Target, a DUF302 domain-containing protein from Bilophila: MHTTEGLVSKPCAGSVETVWNRLLETLKILNVPLFATVDHAANARAAGLFMPETRVAFFGKPAVGTHLMLERPEVALELPLRIVISEVPGEGTMLFMPDILWLAHRYGIDPQLDSLRKTLGFMALVSDKVCGD

Starting antibody Fv: VH: QVQLVQSGAEVKKPGSSVKVSCKASGGTLSKYIVSWVRQAPGQGLEYLGYISQRAQETRYNQKFKGRVTITADKSTSTAYMELSSLRSEDTAVYYCARDDREPGGSYALAYWGQGTMVTVSS VL: DVVMTQSPLSLPVTLGQPASISCRSSQSLKLYSGYEWLYWFQQRPGQSPRRLIYKVSNRDSGVPDRFSGSGSGTDFTLKISRVEAEDVGVYYCMQNLLPPKTFGQGTKLEIK

Here is the predicted structure of the unmutated complex.
Amino acid sequence: MHTTEGLVSKPCAGSVETVWNRLLETLKILNVPLFATVDHAANARAAGLFMPETRVAFFGKPAVGTHLMLERPEVALELPLRIVISEVPGEGTMLFMPDILWLAHRYGIDPQLDSLRKTLGFMALVSDKVCGD
Amino acid sequence: QVQLVQSGAEVKKPGSSVKVSCKASGGTLSKYIVSWVRQAPGQGLEYLGYISQRAQETRYNQKFKGRVTITADKSTSTAYMELSSLRSEDTAVYYCARDDREPGGSYALAYWGQGTMVTVSS
Amino acid sequence: DVVMTQSPLSLPVTLGQPASISCRSSQSLKLYSGYEWLYWFQQRPGQSPRRLIYKVSNRDSGVPDRFSGSGSGTDFTLKISRVEAEDVGVYYCMQNLLPPKTFGQGTKLEIK
């Protein structure tokens, strides 16, 4: 898998369905609000098109995200956080998520700010539980 | 230009506390992260912690566990650092510094105060 | 804590000659995007520190172009292409990736 600036990519064992269900279960166990989901492949089929399975979950902890938006209001463009679970030809099931330290660079947020560190740690925890260490 | 003006030098006895002030001349501190750094005589720089009034966050270097308190007073545009249970090894110049919040970047420790000498002796 | 190690600790230089200061971190300052959170400060005798370089290679406003920063991962360098008398002082690197912010020991630049 190639590296894109501002993006974290992880290979995950299993089908998109299996990995997706693990993501939803992980968020539930961690008591993290799930705000929305998008099923791109279903939307493509509704438009008469085909694409590999690709799902997006939007989630977040208001207690953490509010501190970030107070620090830099523009960061609301990037919140709530999201994770993509995608079937990628030649790569299998992939997890994609934002690189939190790149966001800190882009929006001028000190990476040692507690709310940023919590966000980074939380996203690392979720991605590890979903795709493994 | 931005100037951070700190309170004057202090001589303290072991076991006491010191509170150093830091005020922005002709401006406000509430928009910025204000950090505190110290430098013992002939030694290097050591980070103490920060306050962000905007983010409503204050955090400390764990090395100083429970001894350092950083606060700010929005009405006077003044930040404070208090170090308690003073020891002789706390003798140092204490600096405040603020960030430079430019669009697209975080510029930590961009502007520094003149420093406050704190001497701890019996 | 991330340990920042500077070399040399003492740097006597002839006026007009180049100077180079090394800074090594105990762990990579690069995570995912290739962005490094390394800073350089200058402290002239009797003065407060002054930030020279932020995020490896970006000069602060008012810093002469004879100062340049480079490096990646764990190895970083500050260079002064032609040392001037006003450059006398102590130079510190600092990492801003992992709490707490940590500084190198300092490199004292002196004119021979």

The site centered on target residues D99 to R117, where a helix bearing L101, W102 and H105 led into a loop containing D110, P111, Q112 and L113. The target's H67 to P73 stretch and its N-terminal residues completed the surface. Numbering is sequential along each chain, not by an antibody scheme. All structures here were computer models, and every effect on binding was predicted from them rather than measured.

The first variant carried heavy-chain I33->Y, in CDR-H1, where isoleucine only grazed target E71, D110 and L113. With this edit, binding was predicted to be better than that of the starting design. The tyrosine lay against target D110 and L113, suggesting that its longer side chain filled space the isoleucine could not. This variant became the running best.

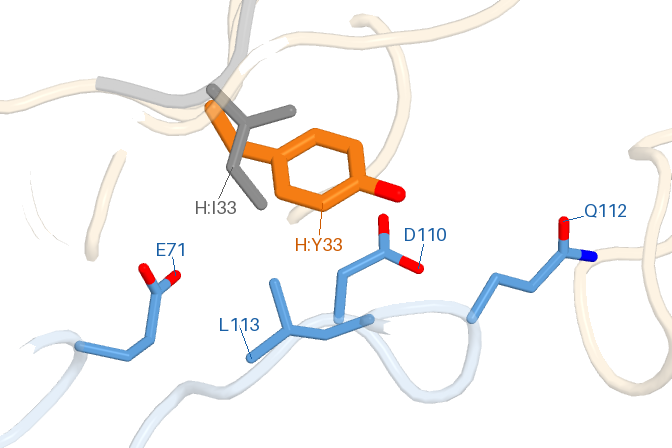
Heavy-chain I33->Y is shown with the old side chain in gray, the new one in orange, and target E71, D110, Q112 and L113 in blue. The close-ups each come from a single predicted structure, whose polar contacts are dashed; a bond that most other predictions lack is treated as absent in the text.

Next came heavy-chain Y107->D and light-chain Y32->N. The heavy-chain tyrosine had rested on target G108, and the light-chain one on target V8 and D99. Predicted binding by this variant surpassed that of the running best. The aspartate made no lasting contact and the asparagine merely brushed target T3, while light-chain K55 gained packing against target H105. These contacts did not readily explain the gain, and neither edit could be credited alone. Both were carried forward.

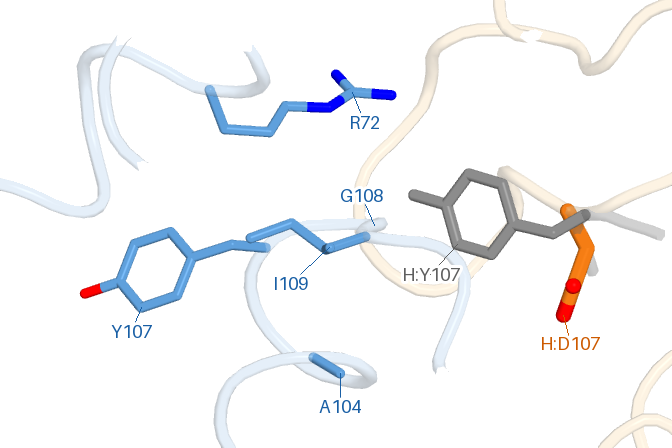
Heavy-chain Y107->D is shown near target R72, Y107, G108 and I109.

Heavy-chain Y50->K was then combined with light-chain K55->Y and N96->G. The tyrosine had touched target L113 and hydrogen-bonded to the D114 backbone, the lysine had bonded to target H105, and the asparagine to target D110 and Q112. On this prediction, the edits would make binding much weaker. The variant could not be placed reliably on the target. Disturbing several hydrogen-bonding side chains at once was a plausible cause, and the edits were dropped.

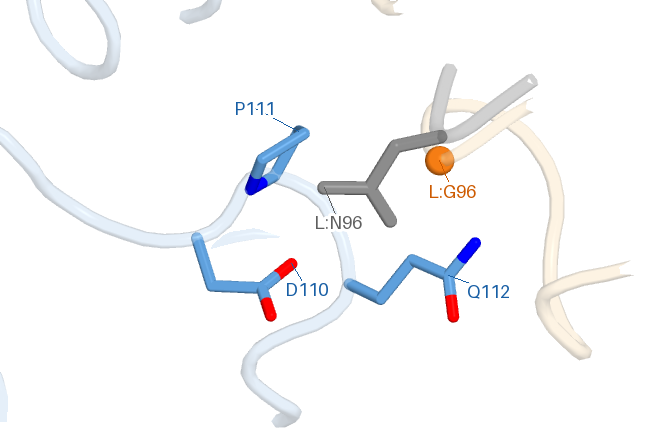
Light-chain N96->G is shown beside target D110, P111 and Q112.

Another variant joined heavy-chain Y33->I to light-chain W37->F and P99->V. The tyrosine had covered target D110 and L113, the tryptophan target A104, H105 and P111, and the proline target Q112 and R117. With these edits, the binder's engagement was expected to be severely impaired. Valine kept the proline's partners, but phenylalanine retained only target P111, and isoleucine leaned on target E71 instead. The smaller side chains probably left the helix and loop less well covered, and the running best stood.

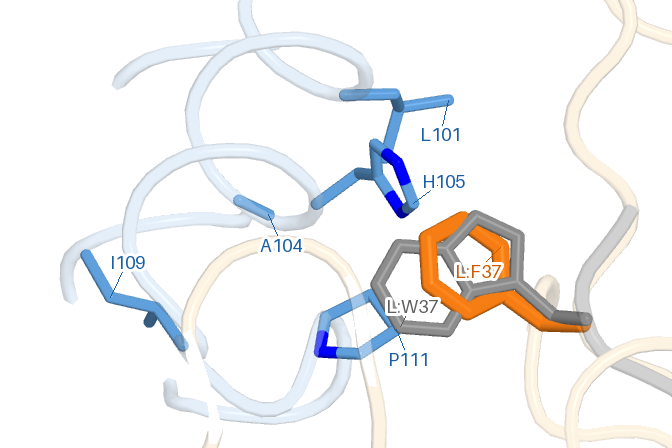
Light-chain W37->F is shown with target A104, H105 and P111.

Heavy-chain Y33->L and R54->K were tried with light-chain L97->A. The tyrosine had contacted target D110 and L113, and the arginine had formed a salt bridge with target E71. The light-chain leucine had lain on target L101, its backbone bonded to target R117. With these edits made, binding was predicted to be poorer. The new leucine reached target D110 but not L113, the lysine touched target E71 without the salt bridge, and the alanine left target L101. Any of these losses could have contributed, and none of the edits was kept.

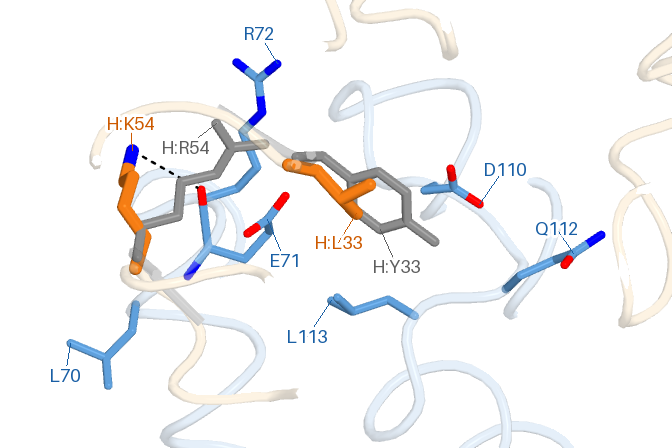
Heavy-chain R54->K and Y33->L are shown with target E71, D110 and L113.

The next edits were light-chain L31->Y, N96->R and P99->Y. The leucine had sat on target L101, the asparagine along target D110 to Q112, and the proline against target Q112 and R117. Computed binding trailed far behind that of the running best, which was retained. No dependable model of the complex emerged. Every replacement was larger, so crowding of a close-fitting surface seemed a reasonable guess.

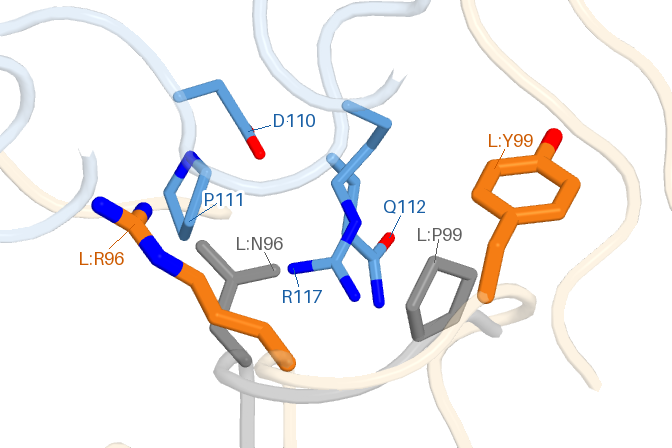
Light-chain N96->R and P99->Y are shown with target D110, P111, Q112 and R117.

Light-chain W37->D alone replaced the CDR-L1 indole that spanned target A104, H105 and P111. On this prediction, it would make binding far weaker, and it was discarded. The aspartate scarcely reached target P111, and light-chain K55 lost its hydrogen bond to target H105. Together with the earlier phenylalanine's reduced reach, this suggested that a broad ring was needed to bridge helix and loop. A carboxylate would also be costly to shield from water there.

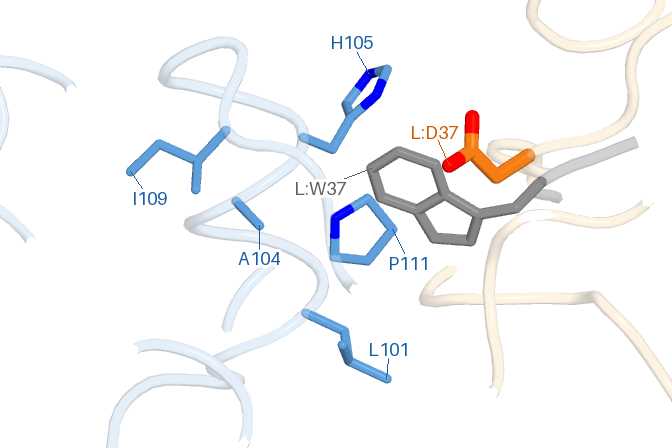
Light-chain W37->D is shown with target A104, H105 and P111.

Heavy-chain R101->G was paired with light-chain S33->N. The CDR-H3 arginine had lain against target R72 despite their like charges, and the serine against target W102. A binder taking on both was predicted to have greatly impaired engagement, so neither was kept. Glycine hardly met target R72, and asparagine contacted target E5 rather than W102. Lost packing or a more flexible loop may have outweighed any relief of repulsion.

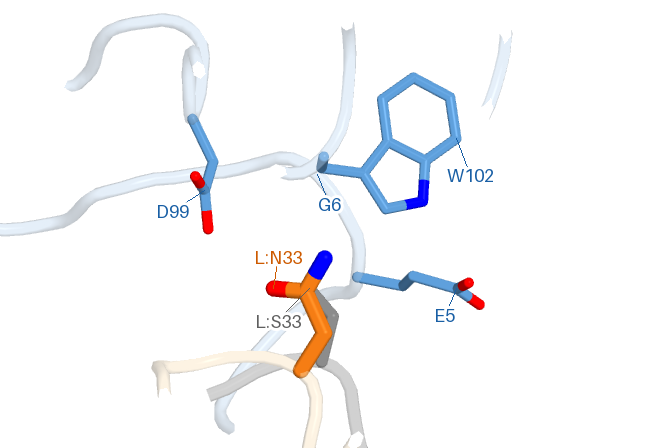
Light-chain S33->N is shown among target E5, G6, D99 and W102.

Heavy-chain R101->E came with light-chain N96->H and L98->F. The arginine had neighbored target R72, the asparagine had hydrogen-bonded to target D110 and Q112, and the leucine's backbone to target Q112. With these edits, modelled binding was much poorer, leaving the running best unchanged. The binding orientation was too uncertain for contacts to be read. That happened whenever light-chain N96 was replaced, hinting that its small amide mattered, although it was never edited alone.

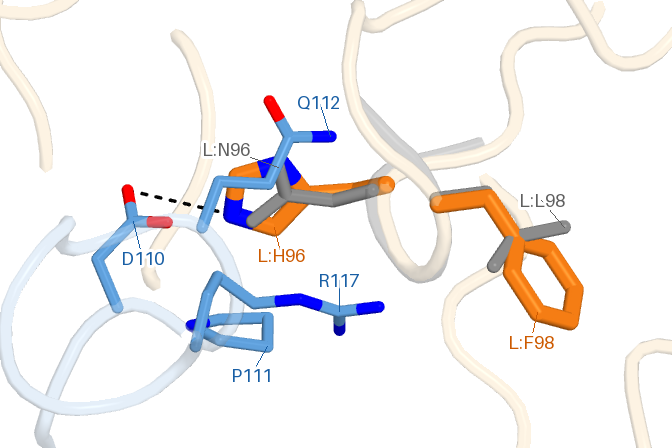
Light-chain N96->H and L98->F are shown with target D110, P111, Q112 and R117.

Heavy-chain D99->N and G104->N were introduced with light-chain G34->P. The aspartate had sat near the similarly charged target E71, and neither glycine had held a consistent contact. Predicted binding by this variant surpassed that of the running best, and all three edits were carried forward. Heavy-chain N104 made backbone-to-backbone hydrogen bonds with target H105 and R106, and light-chain P34 met target E5. Heavy-chain N99 had no regular partner, and heavy-chain R54 lost its hold on target E71. Removing a repulsive charge and restraining two flexible loops could each have helped, but their shares were not separable.

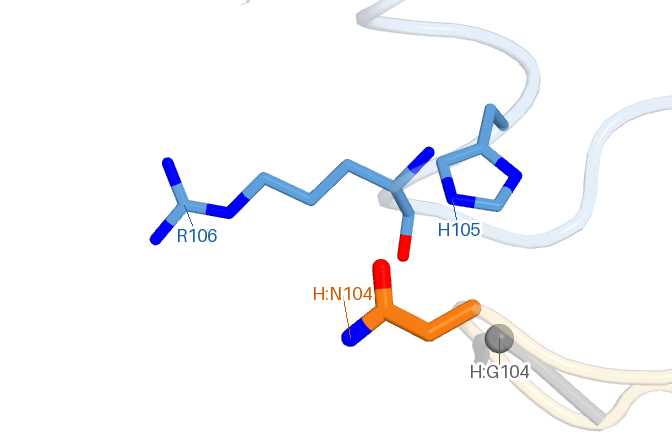
Heavy-chain G104->N is shown beside target H105 and R106.

Light-chain P100->T changed a CDR-L3 proline that only skimmed target Q112. On this prediction, the edit would make binding much weaker, and it was not retained. Threonine touched just as lightly, but light-chain N96 lost a hydrogen bond to target Q112, and light-chain P99 lost its packing there. The proline probably served to shape the loop and position its neighbors.

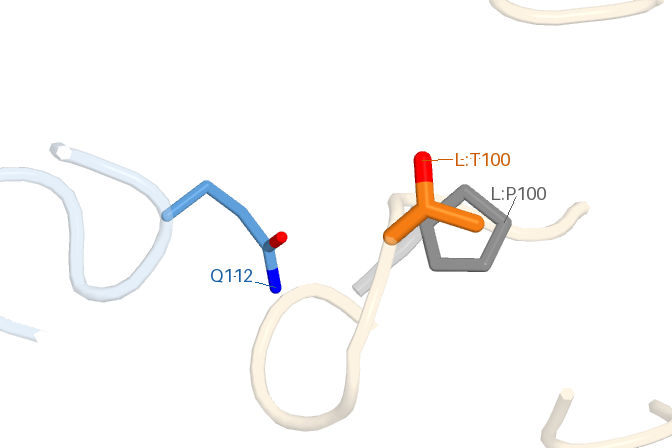
Light-chain P100->T is shown near target Q112.

Light-chain S33->H replaced a serine that by then made only glancing contact with target E5, G6, D99 and W102. With this edit, the binder's engagement was expected to be roughly preserved. Histidine settled against target W102 while light-chain P34 came off target E5, perhaps an even trade. The running best kept its serine.

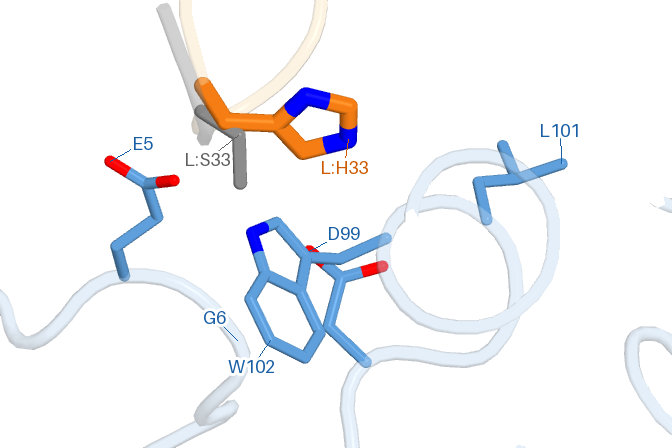
Light-chain S33->H is shown among target E5, G6, D99 and W102.

Heavy-chain Y33->I and N104->G restored two starting residues. The tyrosine had rested on target D110 and L113, and the asparagine's backbone had bonded to target H105 and R106. With both edits made, binding was predicted to be poorer, and they were set aside. Isoleucine shifted to target E71, and glycine did not maintain the backbone bonds. Since those bonds needed no side-chain atoms, asparagine had probably favored a suitable loop conformation.

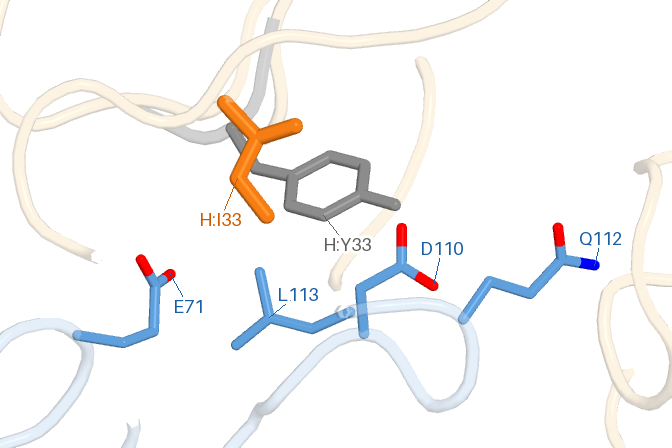
Heavy-chain Y33->I is shown with target E71, D110, Q112 and L113.

Heavy-chain A55->H accompanied light-chain N32->Y and S33->K. The CDR-H2 alanine had nestled against target E71 and L113, its backbone bonded to target H67. The asparagine had touched target T3, and the serine had lain loosely near target E5 and W102. Computed binding fell far short of that of the running best, which stayed in place. No trustworthy arrangement of the complex was found. Histidine may have been too large for the alanine's niche, though the light-chain edits could also have been responsible.

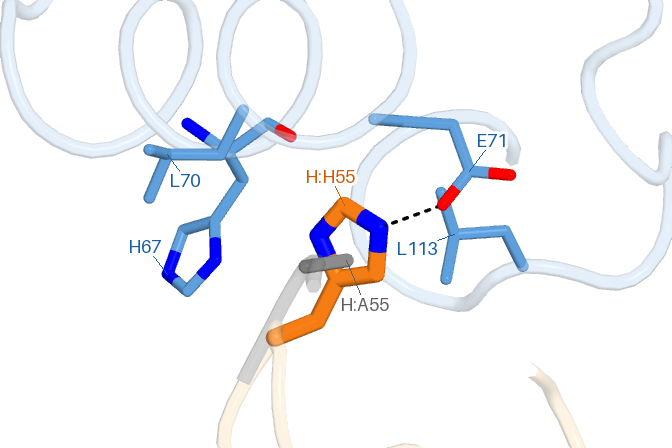
Heavy-chain A55->H is shown with target H67, L70, E71 and L113.

Heavy-chain Y33->I and E102->T were combined with light-chain P34->G. The tyrosine had covered target D110 and L113, the glutamate had grazed target G108, and the proline had met target E5. On this prediction, the edits would make binding far weaker, and they were rejected. Isoleucine made only faint contacts, while threonine and glycine held none consistently. Losing the tyrosine probably contributed, given its earlier effect alone, but the cost of the other edits was unresolved.

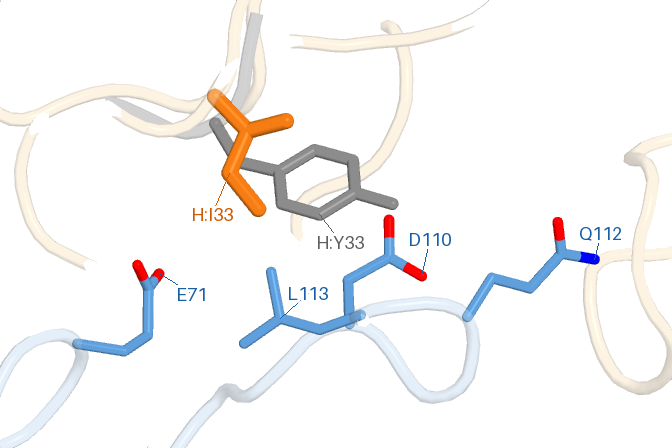
Heavy-chain Y33->I is shown facing target E71, D110, Q112 and L113.

The best design overall therefore carried heavy-chain I33->Y, D99->N, G104->N and Y107->D, with light-chain Y32->N and G34->P. It was predicted to bind far better than the starting antibody, with moderate confidence in the modelled interface.

Final sequence: VH: QVQLVQSGAEVKKPGSSVKVSCKASGGTLSKYYVSWVRQAPGQGLEYLGYISQRAQETRYNQKFKGRVTITADKSTSTAYMELSSLRSEDTAVYYCARNDREPNGSDALAYWGQGTMVTVSS VL: DVVMTQSPLSLPVTLGQPASISCRSSQSLKLNSPYEWLYWFQQRPGQSPRRLIYKVSNRDSGVPDRFSGSGSGTDFTLKISRVEAEDVGVYYCMQNLLPPKTFGQGTKLEIK

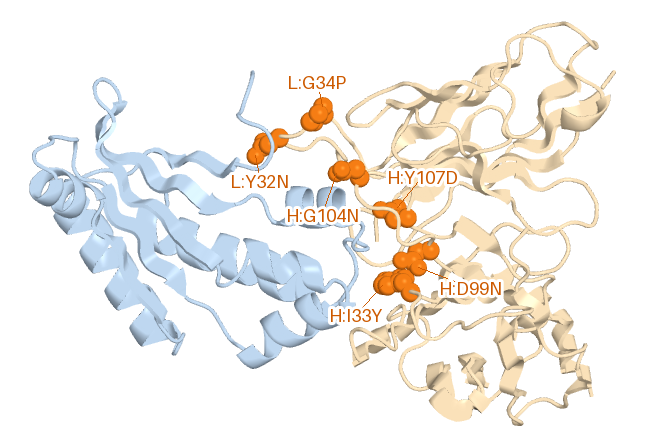
The whole final complex is shown with the target in pale blue, the binder in pale orange, and side chains that differ from the start as orange spheres.

The predictions favored a binder that gripped the target's D110 to L113 loop with aromatic rings and well-placed polar groups. The clearest evidence supported tyrosine at heavy-chain 33 against target D110 and L113, tryptophan at light-chain 37 across target A104, H105 and P111, and proline at light-chain 100, apparently to shape CDR-L3. Combined edits gave more tentative support to a small amide at light-chain 96, leucine at light-chain 97, tyrosine at heavy-chain 50 and a small residue at heavy-chain 55. They also favored, as a group, a neutral heavy-chain 99, asparagine at heavy-chain 104 and proline at light-chain 34. Salt bridges from heavy-chain R59 to target D114 and light-chain K101 to target D110 were present in the model, though neither residue was edited. The predictions argued against shrinking the central aromatics, adding bulk to CDR-L3, or assuming that a residue with little direct contact was free to change.